# Shaping a minibinder interface against a Ferrovibrio PAS domain protein

The target is a PAS domain-containing protein from Ferrovibrio.

Target sequence: MGLMLEGAPQLTLDTLRALYNYWAGKRNGRALPDRADIDPIEMKAWLGNLMLVERIDGNDYLYRLYGSTFVNQFKVDMTGKRVNGLPEKQAELLRSEYDAVVHSGIPMSRRYTATFDYTSRDKRSTWQVERSWERLALPLTAGGPDVKMLLVAAFPLEPAPEDRLS

Starting binder: SLFKKALNFMIHQFTMQGGISLAELAKAKGKTEDELAEELKDATIKITLDIDGEKKVYEIEPEKDVEEYEKFLQQ

Predicted complex (target, then binder):
């Protein structure tokens, strides 16, 4: 009863609380759910905003699933791509987050706010835009005792209303 | 264009696979994506990423910094 709160990350979005509860319900008395316990049909409400990330040799990670919301927004599908194939500064950011969850075995959430400040070539135009989202990373085993995969979700905290943030 | 795609992707990766798309930014400023991308080629972008109160700052010069992402996208 109260033990389900132990190790539960701080979450502000109801949709991510529901995803956490789905994941926790798949433990079935084990320390972590296995990848085989996770069903895409049951997860369809989150799929567009999900990533499935596999730990692979060489301190690297492989994207097994990359949500269509990210593909449509950023015009790149990372499915089948490796973290260490990215430019190193970005690879470091992703590895650091994924390593923390892999080594702890504890779900992690973070709230991110990005502020974009833009200065044009002639210094006459500047823009500032702000976006916020919540990110949840959930560890999974895959046929063995160690964390092998991560179920990662990211949802916006606020809609980005036209003209409000610039 | 490859530049537009790489720029959009670079921003996405710097914001931990979140942030704002080039299309959304262009719409907010009343520009086409092509118009905005052309302005950004030799501009400076500062991304401040606040993660639960801890700030990271990235300064980006798109014409220079997107090359690595262009190469990645052409693999």
């Amino acid at each position: 009863m109260g033990l389900m709160l132990e190790g539960a990350p701080q979450l502000t979005l109801d949709t991510l609380r529901a995803l956490y509860n789905y994941w926790a319900g798949k433990r079935n008395g084990r320390a972590l759910p296995d990848r085989a316990d996770i069903d895409p049909i049951e997860m369809k409400a989150w799929l567009g905003n999900l990533m499935l990330v596999e730990r692979i040799d060489g301190n690297d990670y492989l994207y097994r699933l990359y949500g269509s919301t990210f593909v449509n927004q950023f015009k790149v599908d990372m499915t089948g791509k490796r973290v260490n194939g990215l430019p190193e500064k970005q690879a470091e950011l992703l590895r650091s987050e994924y390593d923390a969850v892999v080594h702890s075995g504890i779900p992690m959430s973070r709230r991110y706010t990005a502020t974009f400040d833009y200065t044009s070539r002639d210094k006459r135009s500047t823009w500032q835009v702000e976006r916020s989202w919540e990110r949840l990373a959930l560890p999974l085993t895959a046929g063995g005792p160690d964390v092998k995969m991560l179920l990662v979700a990211a949802f916006p905290l606020e809609p980005a209303p036209e003209d409000r943030l610039s | 264009s490859l530049f537009k795609k790489a720029l959009n992707f670079m921003i996405h990766q710097f914001t931990m696979q979140g942030g704002i798309s080039l299309a959304e930014l262009a719409k907010a400023k009343g520009k086409t994506e092509d118009e905005l991308a052309e302005e950004l080629k030799d501009a400076t972008i500062k991304i401040t990423l606040d993660i639960d109160g801890e700030k990271k700052v990235y300064e980006i010069e798109p014409e220079k910094d997107v090359e690595e992402y262009e190469k990645f996208l052409q693999q």

All structures and outcomes here are computed rather than measured, and each binding change reflects how a structure prediction model rates that variant's interface.

## The flank around target Y118 and the adjoining strand

Step 1 changes the binder by L25W+L40S. L25, in helix 2, rests on target W127 and V129, while L40, in helix 3, lies against target Y118. The pair is predicted to be harmless but brings no gain, so the starting design remains the parent. S40 nearly loses Y118, but W25 and binder I45 now reach that ring, which may compensate.

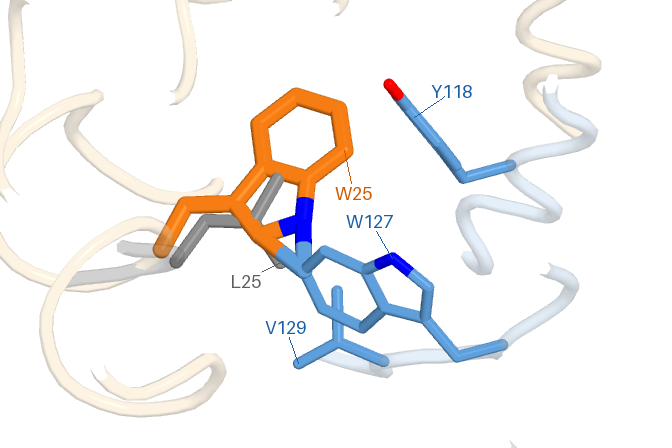
L25W beside target Y118, W127 and V129, with the old side chain in gray, the new one in orange and target residues in blue. In every panel, a dashed line is a polar contact in that particular model; the text goes by what most predictions agree on, which may be fewer bonds.

Step 2 is D42Q+K46H. Binder D42 forms a salt bridge with target R121, and K46, in strand 1, pairs its backbone with target D117. The modelled interface holds steady, and the parent stays. Q42 trades the salt bridge for hydrogen bonds to R121. H46 keeps the backbone bond, which probably depends little on the side chain.

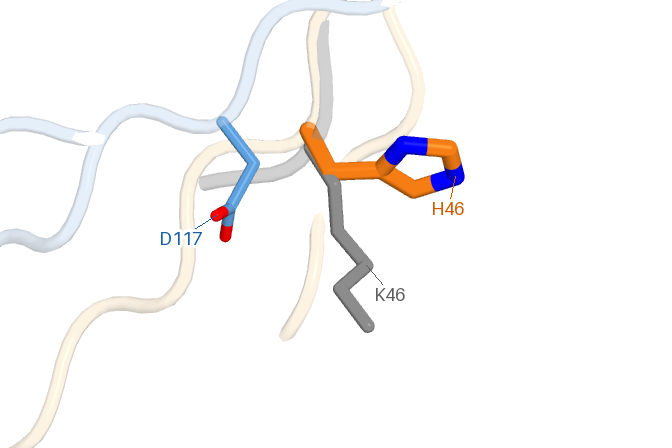
K46H next to target D117.

In step 3, I51D+K56V replaces an isoleucine lying on target R110 and Y112 and a strand 2 lysine touching target L93. The modelled interface deteriorates sharply, and both changes are dropped. The variant cannot be placed reliably, so its contacts are unknown. A carboxylate in a nonpolar packing position is a plausible cause, although V56 may contribute.

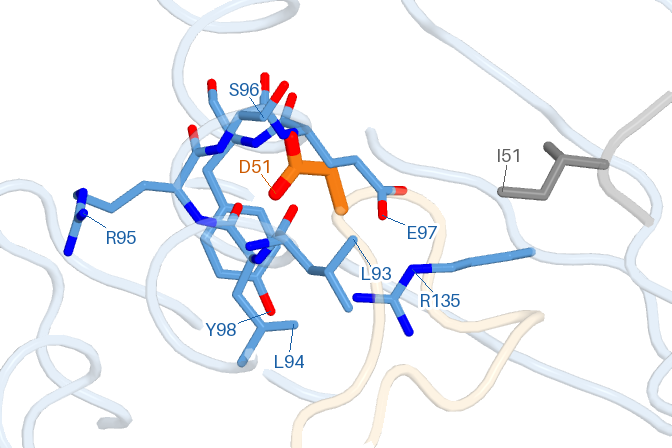
I51D, with the variant laid onto the parent's pose, near target L93 through Y98 and R135.

## The first helix and the loop beyond it

Step 4 alters binder helix 1 with F9L+Q13M+F14S. F9 contacts target V76, M78 and L86, Q13 meets target L86 and Q90, and F14 leans on Q90. The variant outperforms the parent in silico and takes its place. L9 keeps only V76, while M13 spans M78, L86 and Q90. S14 hydrogen-bonds to Q90, and binder Q17 gains a bond to target Y66. Flexible, nonpolar methionine probably suits this greasy patch better than glutamine, though the three changes share the credit.

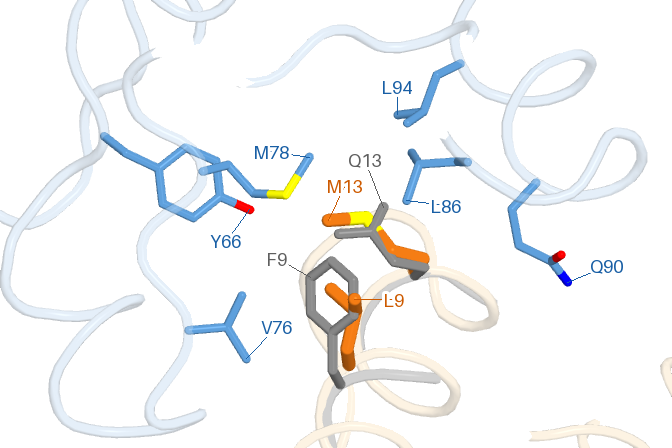
Q13M and F9L among target Y66, V76, M78, L86, Q90 and L94.

Step 5 combines I20K+S21V+L40V. In the binder loop, I20 touches target V129 and R131 and S21 touches target Q73 and F74, while L40 sits on target Y118. This set is expected to hurt and is discarded. V40 retains Y118, but the loop residues switch sides: K20 meets Q73 and V21 meets target F116. Binder H12 also loses target F70, and binder Q17 loses target L94, suggesting that the rearranged loop disturbs its neighbors.

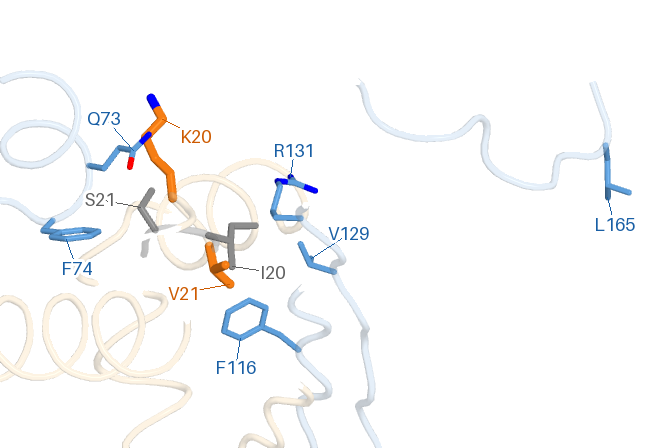
I20K and S21V with target Q73, F74, F116, V129 and R131.

## The two binder strands

Step 6 tries I51W+Y58L. Binder I51 lies across target R110 and Y112, whereas Y58 only grazes target Q90 and L93. The variant underperforms in silico, leaving the parent in place. W51 keeps the same partners and L58 contacts target K89 and Q90. However, binder L49 loses target W133, and binder D52 loses one hydrogen bond to target R111. The bulky indole may be nudging the strand out of position.

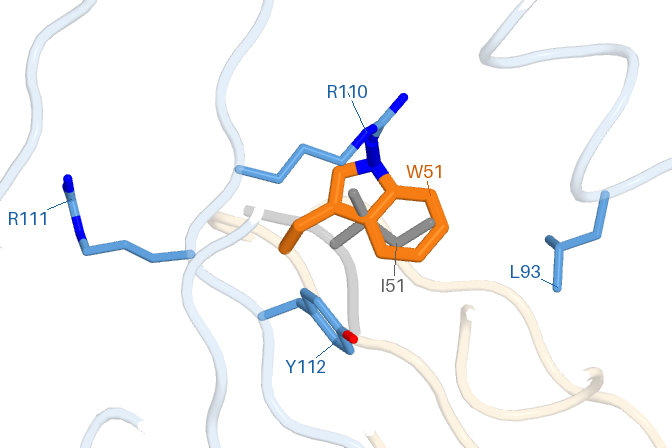
I51W beside target L93, R110, R111 and Y112.

Step 7 introduces I47S+D52S+Y58P. Binder I47 contacts target F116, D52 holds target R111 through backbone bonds and a salt bridge, and Y58 skims target Q90 and L93. The combination is predicted to be very harmful and is not kept. No dependable bound arrangement emerges. Proline lacks a backbone hydrogen bond donor and could disrupt strand 2, while the serines remove nonpolar bulk and charge, so the cause cannot be narrowed to one change.

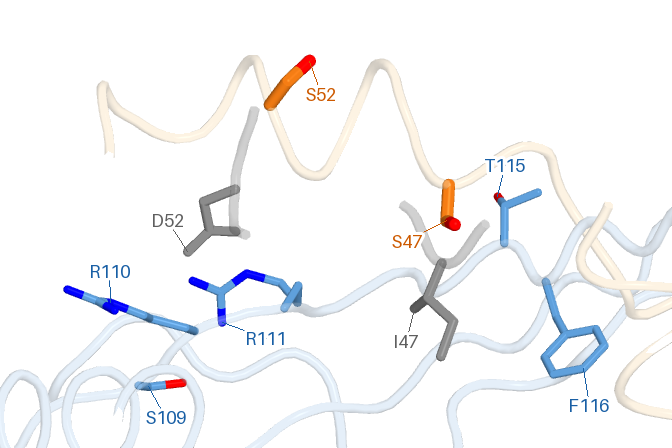
D52S and I47S, with the variant laid onto the parent's pose, near target S109, R110, R111, T115 and F116.

## Around the second and fourth helices

Step 8 is G18F+K29S+F72K. Binder G18 makes faint contact with target F74 and W133, K29 lies on target W127, and F72 covers target M78, K81, G85 and L86. The variant performs about as well as the parent in silico and is not adopted. F18 reaches a nonpolar cluster including target F70, F74 and W133, and S29 stays on W127. K72 bonds to the backbone of target N84 and L86 and forms a salt bridge with target E88. Lost packing, including that of binder H12 on F70, may offset these additions.

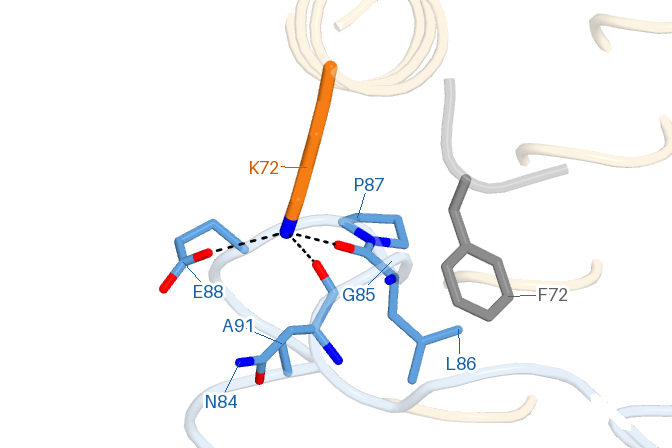
F72K, with the parent laid onto the new pose, beside target N84 through E88 and A91.

Step 9 makes E24L+Y69F. Binder E24 hydrogen-bonds to target Q73, while Y69, in helix 4, rests on target P87 and Q90 and bonds to the latter. The pair is predicted to be helpful, and this variant becomes the parent. Both hydrogen bonds disappear, but L24 settles against target R131 and F69 keeps the ring contacts. Leucine may suit the aliphatic part of the arginine, and the lost bonds may have added little because water competes for polar groups.

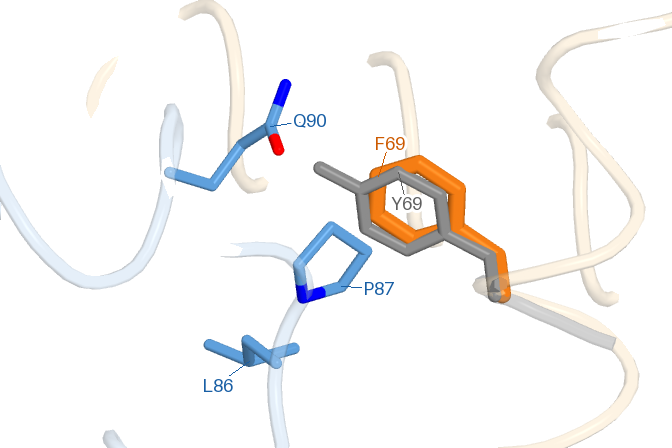
Y69F against target L86, P87 and Q90.

## The central contacts and their borders

Step 10 applies L9E+A43V+L49R. Binder L9 touches target V76, A43 touches target Y118, and L49 nestles among target Y112, A114 and W133. These changes are expected to hurt badly, so none is carried forward. E9 and V43 keep their partners, but R49 leaves its pocket for target L93, and the backbone bond between binder T44 and target T119 breaks. The aromatic pocket probably accommodates charge poorly, and glutamate beside V76 may add to the cost.

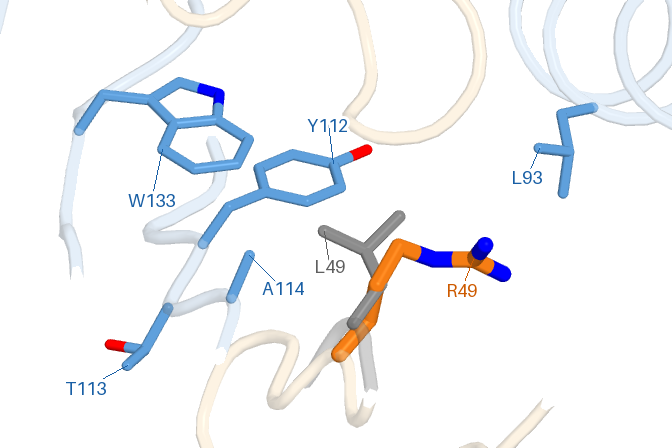
L49R with target L93, Y112, T113, A114 and W133.

In step 11 the changes are M13D+E39Q+L40F. Binder M13 covers target M78, L86 and Q90, E39 brushes target Y118, and L40 contacts target F116 and Y118. The modelled interface deteriorates, and the parent is retained. Q39 bonds to Y118 and F40 adds target W127, but D13 abandons the methionine's patch for target W133. Binder Q17 also loses its bond to target Y66. Uncovering the nonpolar patch likely outweighs the additions on the flank.

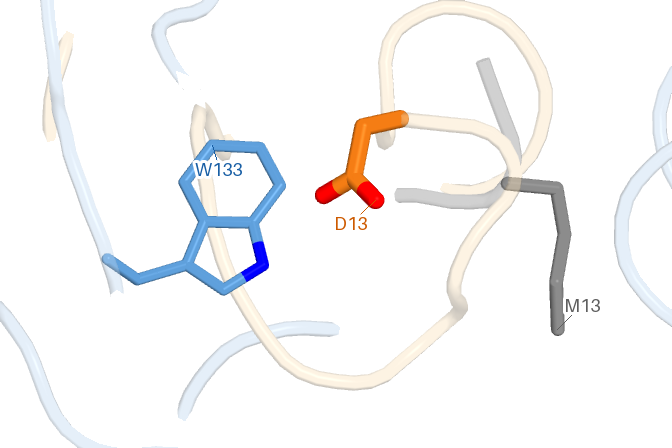
M13D near target W133, with the parent laid onto the new pose.

Step 12 tests Q17E+F69Y. Binder Q17 hydrogen-bonds to target Y63, Y66, Y98 and R135, and F69 lies on target P87 and Q90. The pair is expected neither to help nor to hurt, and the parent stands. E17 keeps the bonds to Y63 and Y66 and forms a salt bridge with R135, perhaps balancing the lost bond to Y98. Y69 regains its bond to Q90. That tolerance hints that E24L mattered more in step 9, though neither change is tested alone.

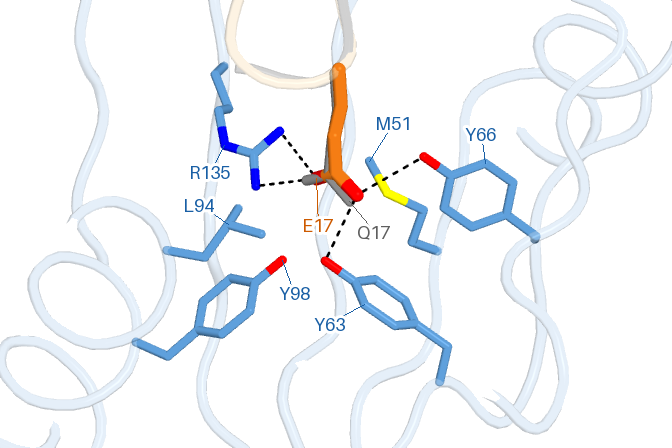
Q17E among target M51, Y63, Y66, L94, Y98 and R135.

Step 13 brings L24E+A28S+E70I. Binder L24 leans on target R131, A28 just reaches target V129, and E70 has no consistent target partner. In silico the variant underperforms, and it is set aside. E24 forms a salt bridge with R131, S28 grazes target L165, and I70 still has no steady contact. Nearby, binder I20 and L25 lose target A114 and F116, respectively. Together with step 9, this suggests that nonpolar packing serves position 24 better than charge pairing.

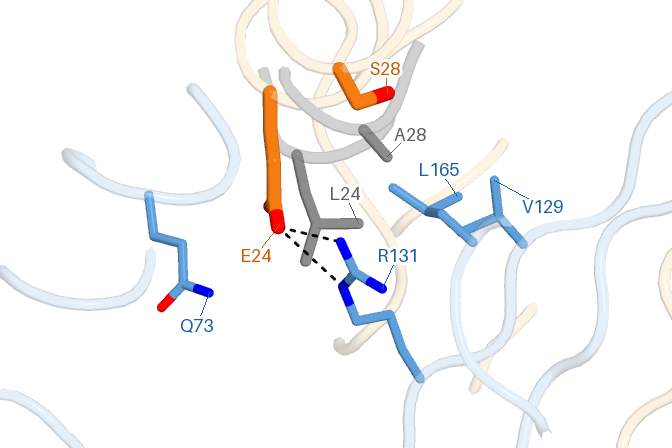
L24E and A28S with target Q73, V129, R131 and L165.

Step 14 consists of G18Q+K29R+T48I. Binder G18 scarcely meets target F74 and W133, K29 contacts target W127, and T48 pairs its backbone with target T115. The set is predicted to be harmless, but it does not displace the parent. Q18 fits against target F74, W133 and A154, while R29 and I48 preserve the old contacts. As in step 8, position 18 appears to have room for a side chain without clearly rewarding one.

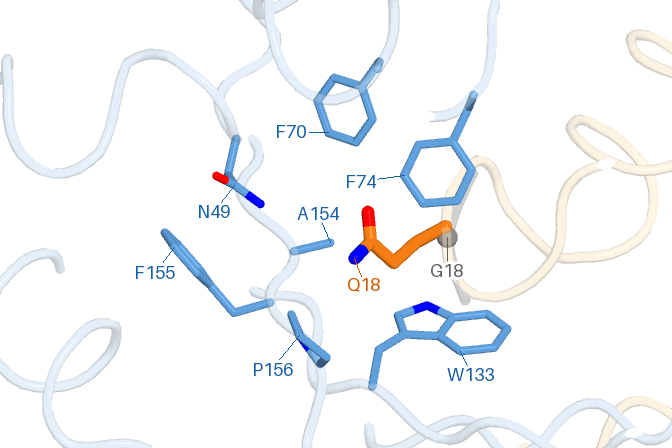
G18Q surrounded by target N49, F70, F74, W133, A154, F155 and P156.

Step 15 examines L9A+L25H+E68K. Binder L9 meets target V76, L25 sits among target F116, W127 and V129, and E68 touches target P87. Together the changes are predicted to be harmful, and they are dropped. A9 hardly reaches V76 and H25 loses F116, while K68 stays on P87. Thinner nonpolar packing is a likely cause, since alanine is shorter than leucine and histidine is more polar than the tryptophan tolerated in step 1.

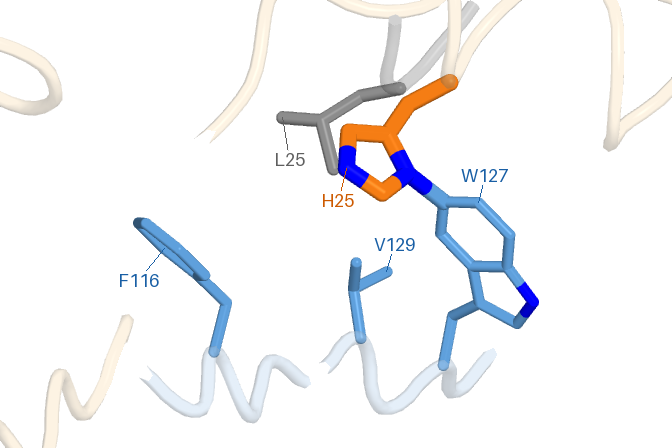
L25H beside target F116, W127 and V129.

## The sheet junction and its surroundings

Step 16 is I45V+Y58F. Binder I45 contacts target F116, and Y58 contacts target K89. The modelled interface is essentially unchanged, so the parent remains. V45 still reaches F116, and F58 keeps K89 while adding target L93. Preserving a branched side chain and an aromatic ring probably explains the tolerance.

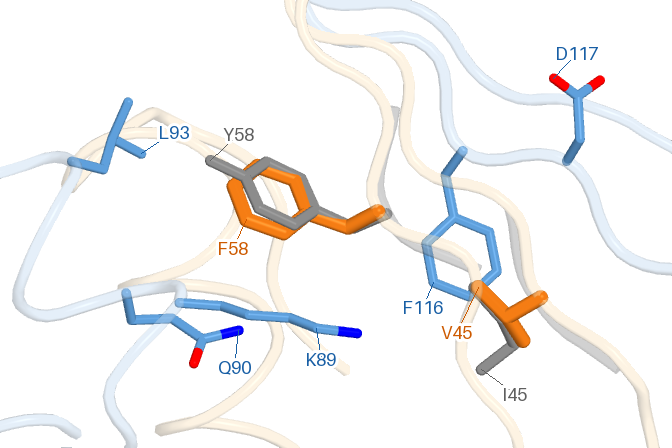
Y58F and I45V with target K89, Q90, L93, F116 and D117.

Step 17 makes A43S+K46R. Binder A43 rests on target Y118, while K46 both touches target D117 and pairs with its backbone. The variant roughly matches the parent in silico and is not taken up. S43 keeps Y118, and R46 keeps the backbone bond without forming a salt bridge. As with histidine in step 2, the backbone seems to do the work at position 46.

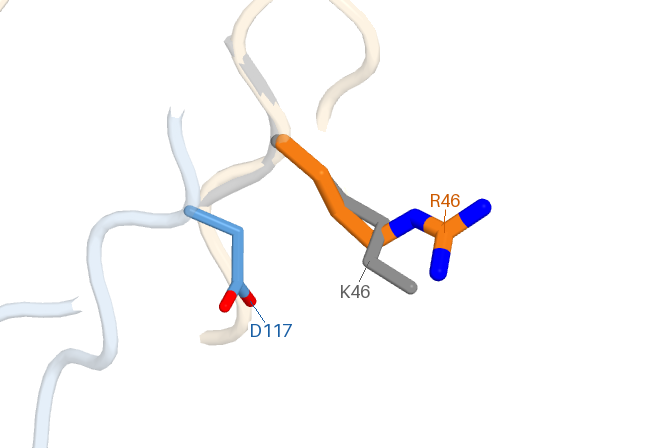
K46R next to target D117.

## The whole interface

The best design carries F9L+Q13M+F14S from step 4 and E24L+Y69F from step 9. It far outperforms the starting binder in silico, and its interface is predicted with confidence.

Final binder: SLFKKALNLMIHMSTMQGGISLALLAKAKGKTEDELAEELKDATIKITLDIDGEKKVYEIEPEKDVEEFEKFLQQ

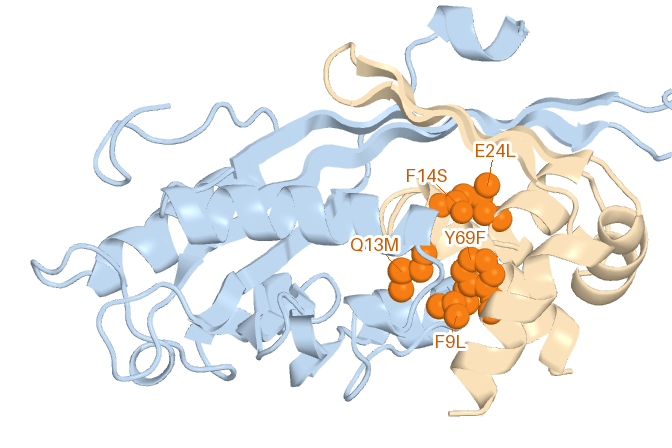
The final complex, with the target in pale blue, the binder in pale orange and the side chains that differ from the start as orange spheres.

The predictions favor a binder whose strand pairs, through positions 44, 46, 48, 50 and 52, with the target backbone from T119 to R111. Because changes come in groups, individual side-chain preferences are inferences. Medium-sized nonpolar residues at binder 47, 49 and 51 appear to suit the surface formed by target F116, A114, W133 and Y112, with binder D52 pairing with target R111.

In the helices and loop, the predictions favor leucine at 9 and methionine at 13 over target V76, M78 and L86, accompanied by serine at 14 beside target Q90. They also favor nonpolar residues at 20, 24 and 25 against target F116, W127, V129 and R131. Position 17 accepts glutamine or glutamate in the polar site around target Y63, Y66 and R135, and binder 18, 29 and 46 tolerate varied side chains.

The changes expected to hurt include charges at binder 9, 13, 20, 24, 49 or 51, a very small residue at 9, histidine at 25, extra bulk at 51, and proline within a strand. In these models, a new hydrogen bond or salt bridge is no dependable substitute for well-fitted nonpolar packing.